Engineer: The target is a DUF960 domain-containing protein from Lachnospiraceae, and the binder is a nanobody of 117 residues. Here are the two starting sequences, each numbered straight along its chain.
Target: MKIQRYMTKGIQENLPIQLQFALWELQMNLRATEKDIDYLQVYRLSTIVKDSKTFQVIHHEAEKPKYSAVYCLEAEISVKDKIYIITDNYEDSLVETMLFASEY
Starting nanobody: QVQLQESGGGLVQAGGSLRLSCAASGSTSSIYSMGWYRQAPGKQRELVAVIYNGLPISADSVKGRFTISRDNAKNTVYLQMDSLRPEDTAVYYCNAALWTDPGLRYWGQGTQVTVSS

The predicted pose of the binder on its target:
């Protein structure tokens, strides 16, 4: 089974590349550890400021089966948005597409 | 092919520290991501930390206590674990991903970390 990965034009132009890489890494880690995953993976991006440091927080969520995990990056990038990675099945491949929830 | 060898596990008191190491051998020039997962008895394997092209990403549960780093010259990733708690007890697995086969991941055999109260 081949997995092909794509991003919308919106992601390519508007999501900082470090976050693009981070979300793909989290998606690949999910598939490496879970036998069955939801076709819709939700990544909620938020930020917190503590002691004059900004942390980029990623809430990774799915419903069927339920999955929930929280990750942190120490980076100067702060984004508040909701990102989907959606899986489409084809006969000999899976296609994963990263997009803003607003593009769905 | 890549082989991964973990070391540094053991028994430690709560509040103590350990440093895990994972050395990669074989076709290592293609490794773009290395990291650590853990699995406690009766629980699912979970991501602890990964370093991707110099960017560390860690689970929120270990924030401020665990630090991942990589020595590219030695193809070795480290996990510095401080302020250890009994709930950190698990088998810790090293993981690597190669850009030549992005859907393929290599795993070590694991190293036991046991934190006593």
How does the starting design sit on the target?

Analyst: That is unclear. No placement of it can be trusted, so there are no dependable contacts to describe. A nanobody usually binds through three loops, CDR1, CDR2 and CDR3, and the mutations fall there. Nothing here is measured: a structure prediction model supplies both the structures and the verdict on each mutation.

Engineer: Start in CDR2, with Ala59 to Trp. Does it help or hurt the binder's binding to the target?

Analyst: It hurts, by prediction. Neither the old alanine nor the new tryptophan has a reliable position against the target, so the contacts can't say why. Tryptophan is far larger than alanine, but whether its bulk is the problem stays open. The starting design remains the running best.

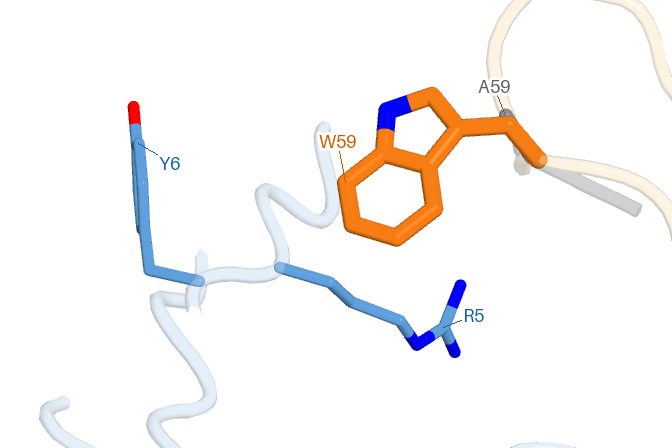
Close-up of Ala59 to Trp near the target's Arg5 and Tyr6, with the old side chain gray, the new one orange, the target's residues blue, and the old binder laid onto the new pose. These views use one predicted model apiece and draw its polar contacts as dashes; the description keeps to bonds found in a majority of the models.

Engineer: Next is a design with two CDR2 mutations, Val50 to Pro and Ser58 to Ile. Does the pair make the binder stickier?

Analyst: No, it is predicted to be less sticky. Again the model settles on no clear placement before or after, so there is no contact-based reason. The mutations come together, so neither can be blamed alone. Both are dropped.

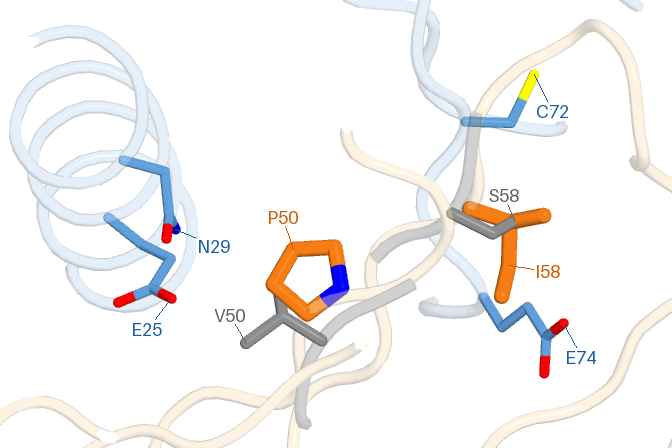
Close-up of Val50 to Pro and Ser58 to Ile, with the target's Glu25, Asn29, Cys72 and Glu74.

Engineer: Leu55 to Gln, also in CDR2. Would this variant bind better or worse than the running best?

Analyst: Worse than the running best, according to the model. The change swaps a greasy side chain for a polar one of similar size. With no trustworthy pose on either side, what Leu55 touches is still unknown, and the result goes unexplained for now. Leu55 stays.

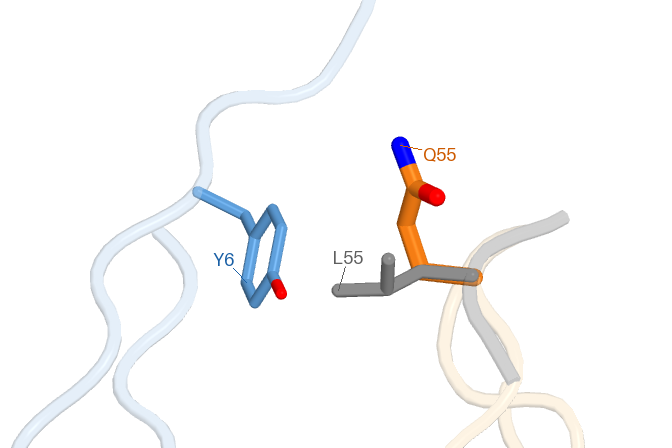
Close-up of Leu55 to Gln near the target's Tyr6, with the old binder laid onto the new pose.

Engineer: Now Pro56 to Ile in CDR2 together with Pro102 to Asp in CDR3. Would you expect this pair to loosen the hold on the target?

Analyst: No, the predicted hold tightens, and both mutations are carried forward. Contacts can now be read. Ile56 pairs backbone to backbone with the target's Glu74 through a hydrogen bond, and its side chain rests against the same residue. Asp102 only brushes the target's Met1. Proline is a poor partner for backbone pairing, so its removal at 56 may matter, but the two mutations aren't separated and the credit stays shared.

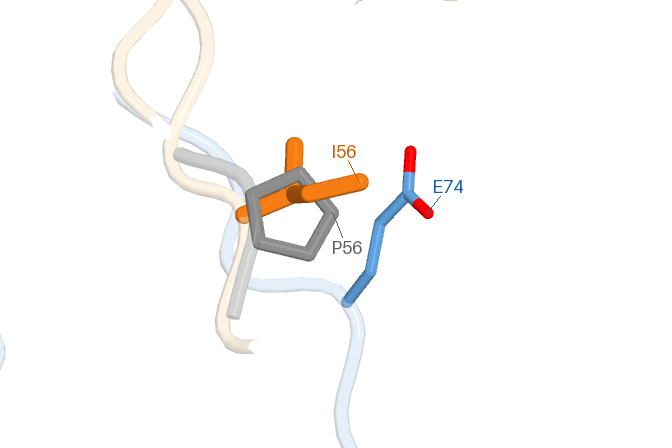
Close-up of Pro56 to Ile beside the target's Glu74.

Engineer: The running best now has Ile56 and Asp102. On top of those, Tyr52 to Arg in CDR2: help or hurt?

Analyst: It helps, with a large predicted gain, and Arg52 is carried forward. Tyr52 sits against the target's Phe21, and Arg52 does too. Around it, the binder's Leu55 picks up contact with Phe21, while its Tyr32 gives up contact with the target's Met28. That is a modest exchange, and it doesn't account for so large an effect.

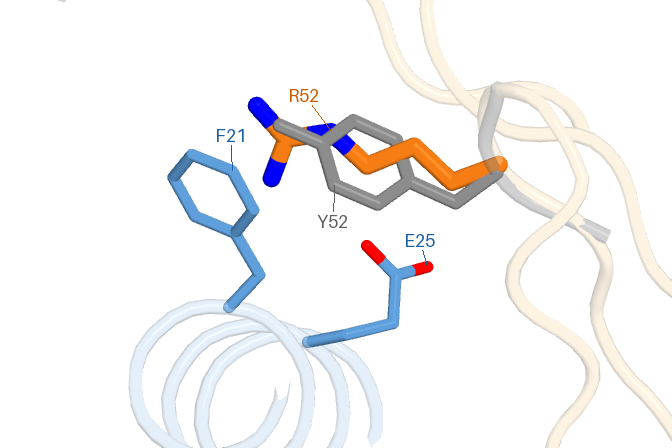
Close-up of Tyr52 to Arg, with the target's Phe21 and Glu25.

Engineer: Back to position 55, with Leu55 to Arg. Stickier or not?

Analyst: Much less sticky, by prediction. In the running best, Leu55 nestles against the target's Phe21, Ala22 and Leu73, a largely nonpolar patch. With Arg55 the confident placement is lost altogether. A likely reason is that a charged side chain is poorly suited to greasy surroundings. Leu55 is kept.

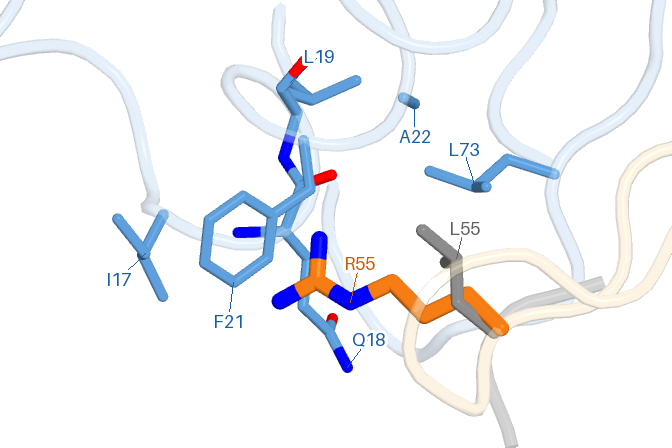
Close-up of Leu55 to Arg among target residues including Phe21, Ala22 and Leu73, with the variant laid onto the earlier design's pose.

Engineer: Tyr32 to Lys, in CDR1. Better or worse than the running best?

Analyst: Neither; the two are predicted to be about the same. Tyr32 makes only light contact with the target's Glu25 and Met28, and Lys32 makes no lasting contact at all. There is probably little to lose here. Lysine's positive charge could in principle attract Glu25, but no such contact appears. The mutation isn't adopted.

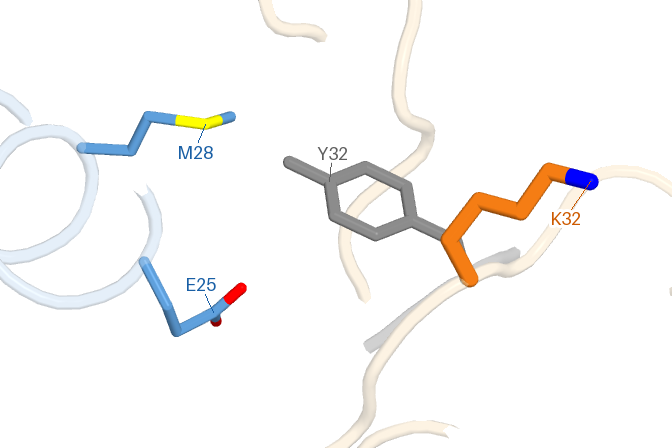
Close-up of Tyr32 to Lys, with the target's Glu25 and Met28.

Engineer: Tyr32 to Asn in CDR1, joined by Ile57 to Pro in CDR2. Does this loosen the hold?

Analyst: Yes, the predicted hold loosens badly, and neither mutation is kept. Ile57 lies against the target's Ala22, Glu25 and Tyr71, whereas Tyr32 has only its light touch. After the change no dependable pose remains. Proline restricts the backbone and is smaller than isoleucine, so position 57 is the likelier source of trouble, but this design doesn't isolate it.

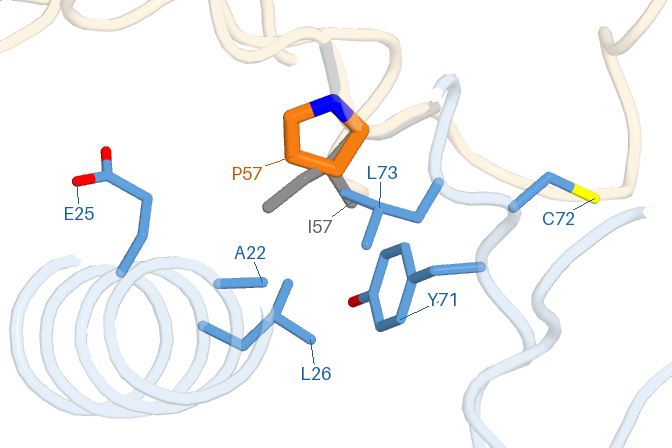
Close-up of Ile57 to Pro among target residues including Ala22, Glu25 and Tyr71, with the variant laid onto the earlier design's pose.

Engineer: Ser33 to Arg in CDR1 with Leu55 to Met in CDR2. Help or hurt?

Analyst: Neither, as far as the model can tell. Ser33 has a hydrogen bond to the target's Glu25; Arg33 replaces it with a salt bridge and also leans on Met28. Met55 keeps all of leucine's neighbors: Phe21, Ala22 and Leu73. Elsewhere, the binder's Tyr37 loses contact with Asn29, and its Val50 with Glu25. Perhaps the gains and losses cancel. The running best is unchanged.

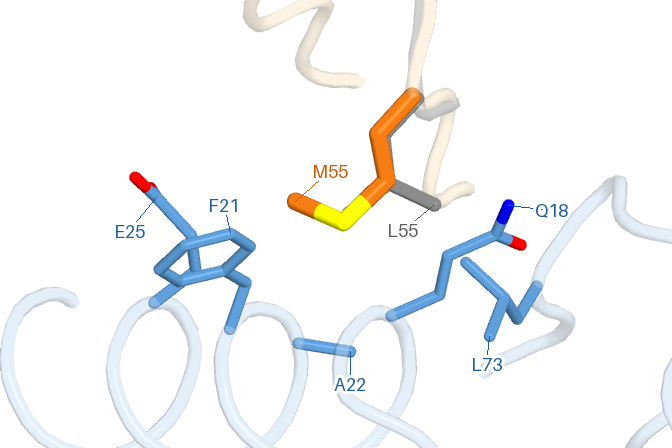
Close-up of Leu55 to Met, with target residues including Phe21, Ala22 and Leu73.

Engineer: Another pair: Tyr32 to Ala in CDR1 and Ile57 to Thr in CDR2. Does it make the binder stickier?

Analyst: No, far less sticky in the prediction. The contacts at stake are those of the earlier pair at these positions: Ile57 against Ala22, Glu25 and Tyr71, and Tyr32 grazing Glu25 and Met28. The confident pose disappears again. Threonine is smaller and more polar than isoleucine, which may weaken the greasy contact, but Ala32 changes at the same time. Both mutations are set aside.

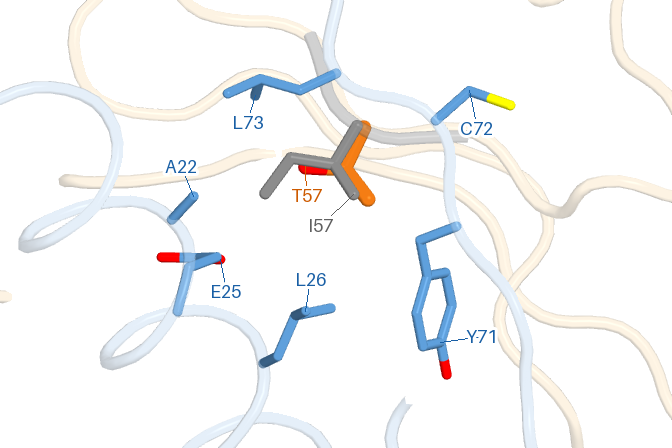
Close-up of Ile57 to Thr among target residues including Ala22, Glu25 and Tyr71, with the variant laid onto the earlier design's pose.

Engineer: Over to CDR3, with Arg105 to Asn. Better or worse than the running best?

Analyst: Much worse than the running best, by prediction. Arg105 rests against the target's Ala32, and Asn105 hardly reaches it. Asparagine is shorter and carries no charge, so lost reach is a reasonable inference, though one weakened contact seems a small cause for so large a drop. Arg105 stays.

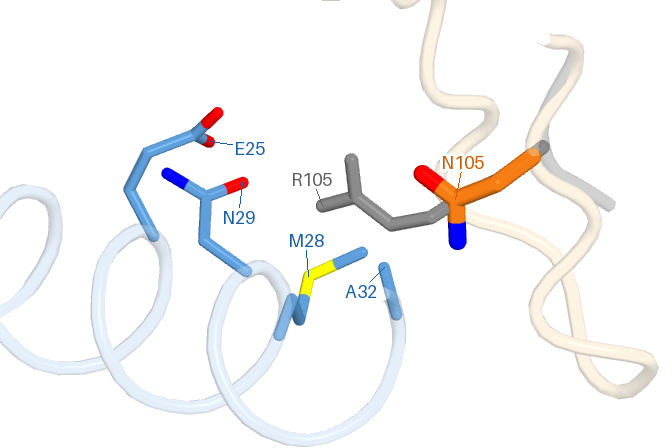
Close-up of Arg105 to Asn, with the target's Glu25, Met28, Asn29 and Ala32.

Engineer: Ser58 to His, in CDR2. Does this loosen the binder's hold?

Analyst: No, the hold is predicted to be unchanged. Ser58 shares a backbone-to-backbone hydrogen bond with the target's Cys72, and His58 preserves it. Histidine also adds contact with Cys72 and Glu74, plus a hydrogen bond to Glu74, yet the verdict doesn't move. The shared backbone bond may be what counts most here. Serine is retained.

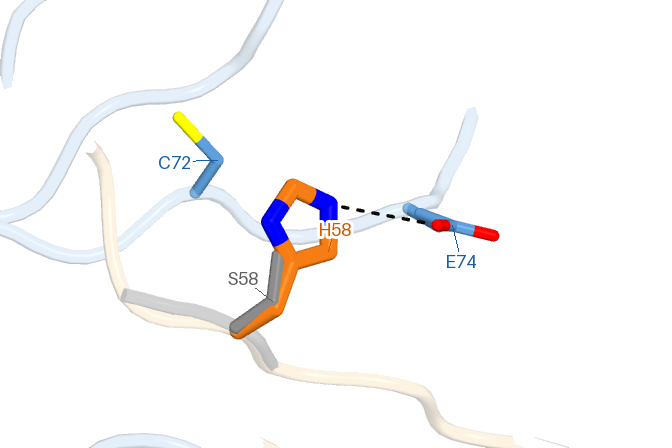
Close-up of Ser58 to His, with the target's Cys72 and Glu74.

Engineer: Ser33 to Arg in CDR1 again, now with Ser58 to Trp in CDR2. Help or hurt?

Analyst: Neither; the predicted binding is about equal. Arg33 again trades serine's hydrogen bond to Glu25 for a salt bridge. Trp58 keeps the backbone bond with Cys72 and lies against Glu74. The binder's Arg52 gains contact with Glu25, and its Leu104 with Met28 and Ala32, while Val50 lets go of Glu25. The added contacts bring no predicted benefit, and the contacts don't show why. Neither mutation is adopted.

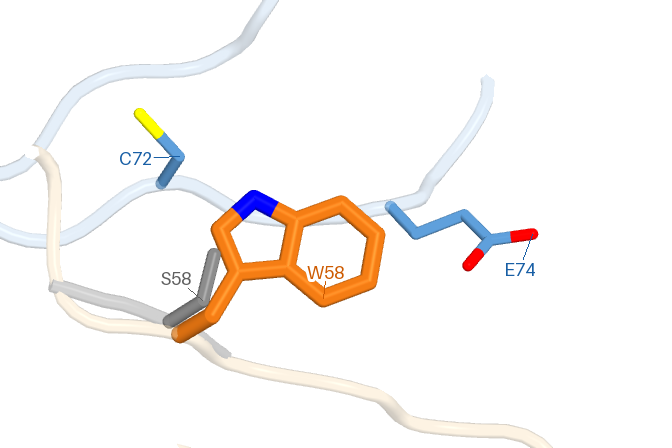
Close-up of Ser58 to Trp, with the target's Cys72 and Glu74.

Engineer: Arg105 to Ile, in CDR3. Stickier?

Analyst: No, much less sticky, the model predicts. Arginine's contact with Ala32 is gone, along with any confident placement. Isoleucine is greasy, which might seem suited to an alanine, but it is shorter than arginine and uncharged. Asparagine shares those two shortcomings, so length, charge or both may matter here. Arg105 remains in the running best.

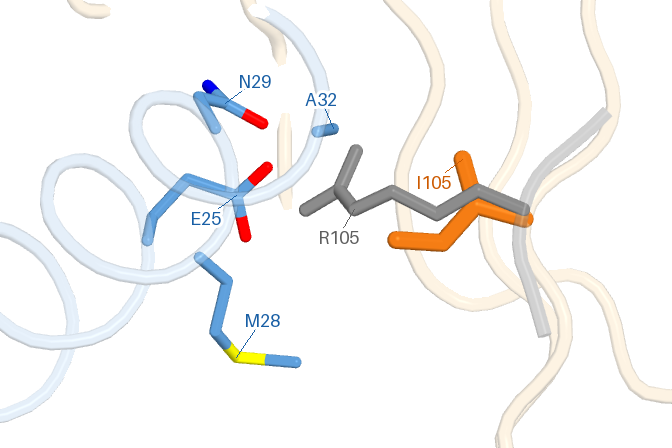
Close-up of Arg105 to Ile, with the target's Glu25, Met28, Asn29 and Ala32 and the variant laid onto the earlier design's pose.

Engineer: Ile56 to Phe, in CDR2. Better or worse than the running best?

Analyst: Far worse than the running best, by prediction. Ile56 has its backbone hydrogen bond with Glu74 and side-chain contact there. Phe56 loses both and only skims Cys72 and Leu73. The binder's Arg52 gains contact with Glu25, which evidently doesn't compensate. Phenylalanine's larger ring may not fit where isoleucine does. Ile56 stays.

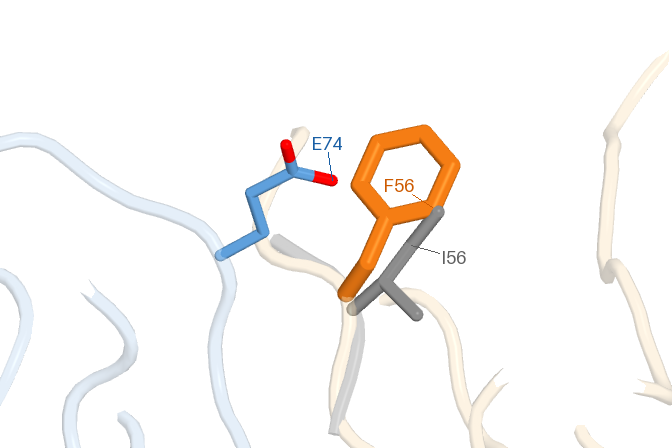
Close-up of Ile56 to Phe beside the target's Glu74.

Engineer: Two in CDR2: Leu55 to Tyr and Ser58 to Leu. Does the pair loosen the hold?

Analyst: Yes, it loosens a great deal in the prediction. The contacts hardly foretell that. Tyr55 still touches Phe21, Ala22 and Leu73, and its side chain adds a hydrogen bond to the backbone of Phe21. Leu58 keeps the backbone bond with Cys72. The one listed loss is the binder's Asp60 leaving Cys72. The cause is unclear, and the pair can't be untangled. Both are discarded.

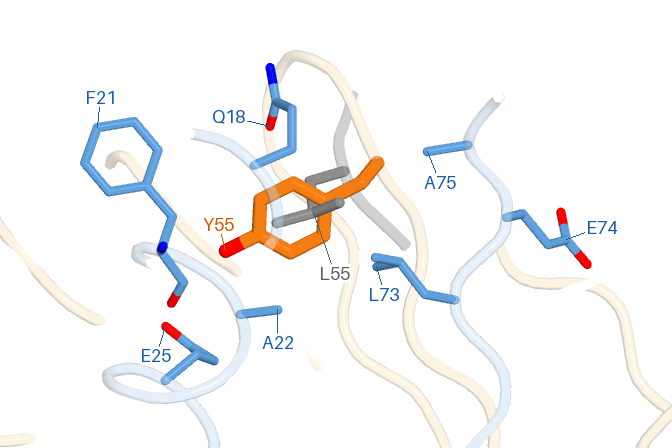
Close-up of Leu55 to Tyr, with target residues including Phe21, Ala22 and Leu73.

Engineer: Gly103 to Asp, in CDR3. Help or hurt?

Analyst: It helps, by prediction, and Asp103 is carried forward. Gly103 has no lasting contact with the target. Asp103 forms a salt bridge with the target's Arg5 and sits against Ile3. Opposite charges attract, so this is a plausible source of the gain. The binder's Arg52 also comes into contact with Glu25.

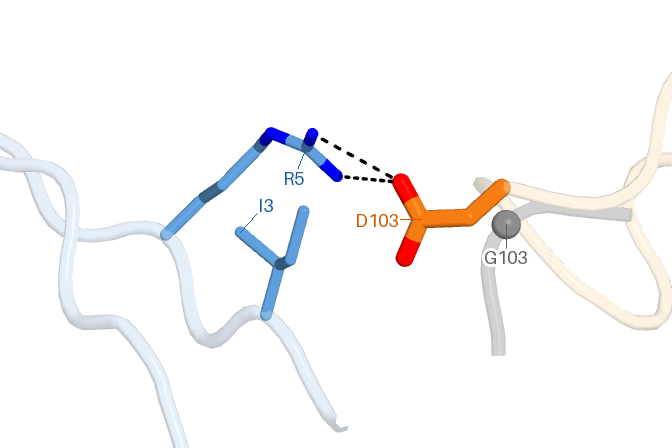
Close-up of Gly103 to Asp, with the target's Ile3 and Arg5.

Engineer: So the running best has Arg52, Ile56, Asp102 and Asp103. Try Ile57 to Phe in CDR2. Stickier?

Analyst: No, far less sticky, as predicted. Ile57 lies against Ala22, Glu25 and Tyr71, and with Phe57 no reliable pose survives. This mutation stands alone, so the loss belongs to position 57. The larger aromatic ring may be too big for the space. It also makes Ile57 a stronger suspect in the two earlier pairs, without proving it. Isoleucine is kept.

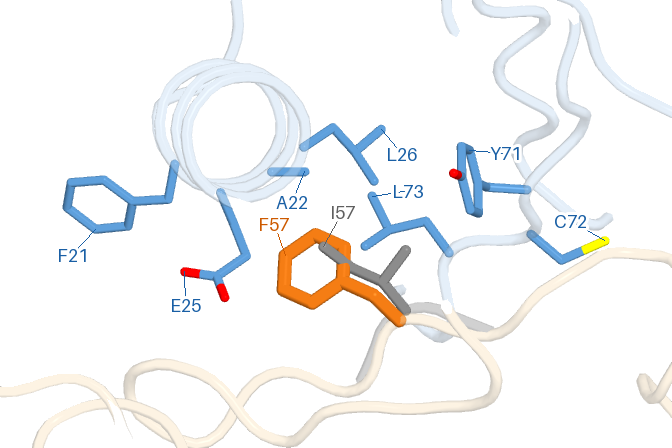
Close-up of Ile57 to Phe among target residues including Ala22, Glu25 and Tyr71, with the variant laid onto the earlier design's pose.

Engineer: Position 52 once more, Arg52 to Ser. Better or worse than the running best?

Analyst: Better than the running best, by prediction, so Ser52 replaces Arg52. Arginine has a salt bridge with the target's Glu25; serine has a hydrogen bond to it and stays in contact. The binder's Asn53 gains Phe21, while Leu55 loses Phe21 and Ala22. A small polar side chain evidently can serve beside Glu25, but the contacts don't fully explain why it outranks a charged one.

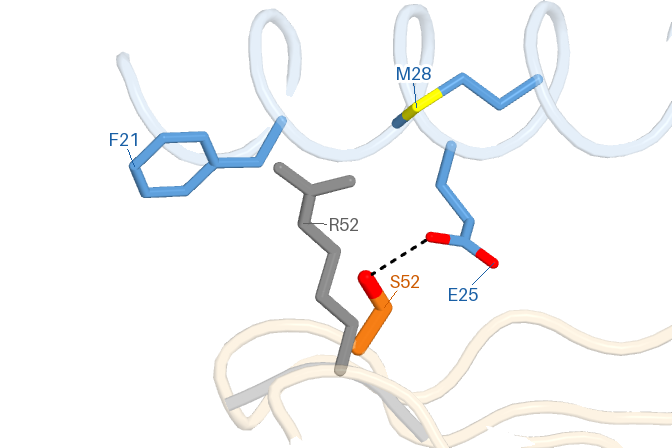
Close-up of Arg52 to Ser, with the target's Phe21, Glu25 and Met28.

Engineer: With every mutation now judged, which design is the overall best?

Analyst: The one with Ser52, Ile56, Asp102 and Asp103. It is predicted to be far better than the start, with a confident interface.
Final nanobody: QVQLQESGGGLVQAGGSLRLSCAASGSTSSIYSMGWYRQAPGKQRELVAVISNGLIISADSVKGRFTISRDNAKNTVYLQMDSLRPEDTAVYYCNAALWTDDDLRYWGQGTQVTVSS

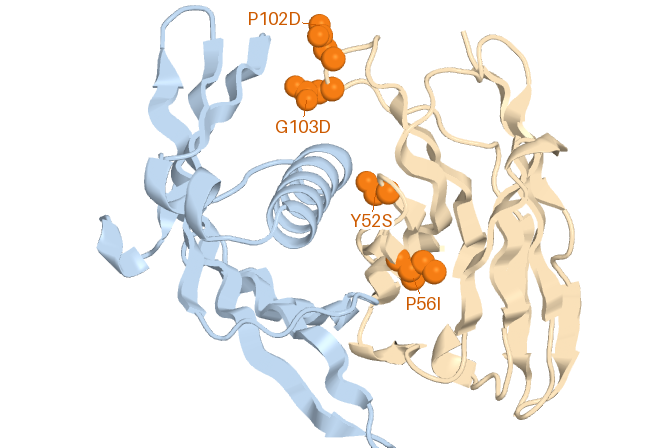
The whole final complex, with the target pale blue, the binder pale orange, and the side chains that differ from the start as orange spheres.

Engineer: What does this target want from a binder?

Analyst: The predictions favor a CDR2 that lines up with the target's strand residues Cys72 and Leu73 and neighboring Glu74, while reaching its helix around Phe21, Ala22 and Glu25. Isoleucine is favored at 56 and 57. Phenylalanine is strongly disfavored at both, and proline and threonine at 57 also fare badly, though only in pairs. Position 55 favors a greasy, unbranched-ring-free side chain: leucine, with methionine tolerated in a pair. Glutamine and arginine lose ground there, and tyrosine does in a pair.

Engineer: And the polar contacts?

Analyst: Glu25 is the hub. In the final model, Ser33 and Ser52 hydrogen-bond to it and Arg105 forms a salt bridge with it. Arg105 also hydrogen-bonds to Asn29 and touches Ala32, and both replacements tried there are heavily penalized, so a long, positively charged side chain is favored. At 52, serine ranks above arginine, and arginine above tyrosine. In CDR3, Asp103 suits the target's Arg5. Asp102 arrives with Ile56, so its own value is unknown.

Engineer: Where is there freedom, and what should be avoided?

Analyst: Position 32 accepts lysine without predicted cost. Position 58 accepts histidine, and tryptophan in a pair; its backbone bond with Cys72 persists in both, but also in the failing pair with leucine, so that bond alone is not enough. Arginine at 33 appears neutral, though only in pairs. The predictions advise against charge at 55, bulky rings at 56 and 57, and losing Arg105. They also caution against counting contacts: several designs gain some without any predicted improvement. One untested spot remains, where the binder's Lys63 sits near the target's Lys50, two like charges that may repel. Whether any of these designs truly binds is still unknown.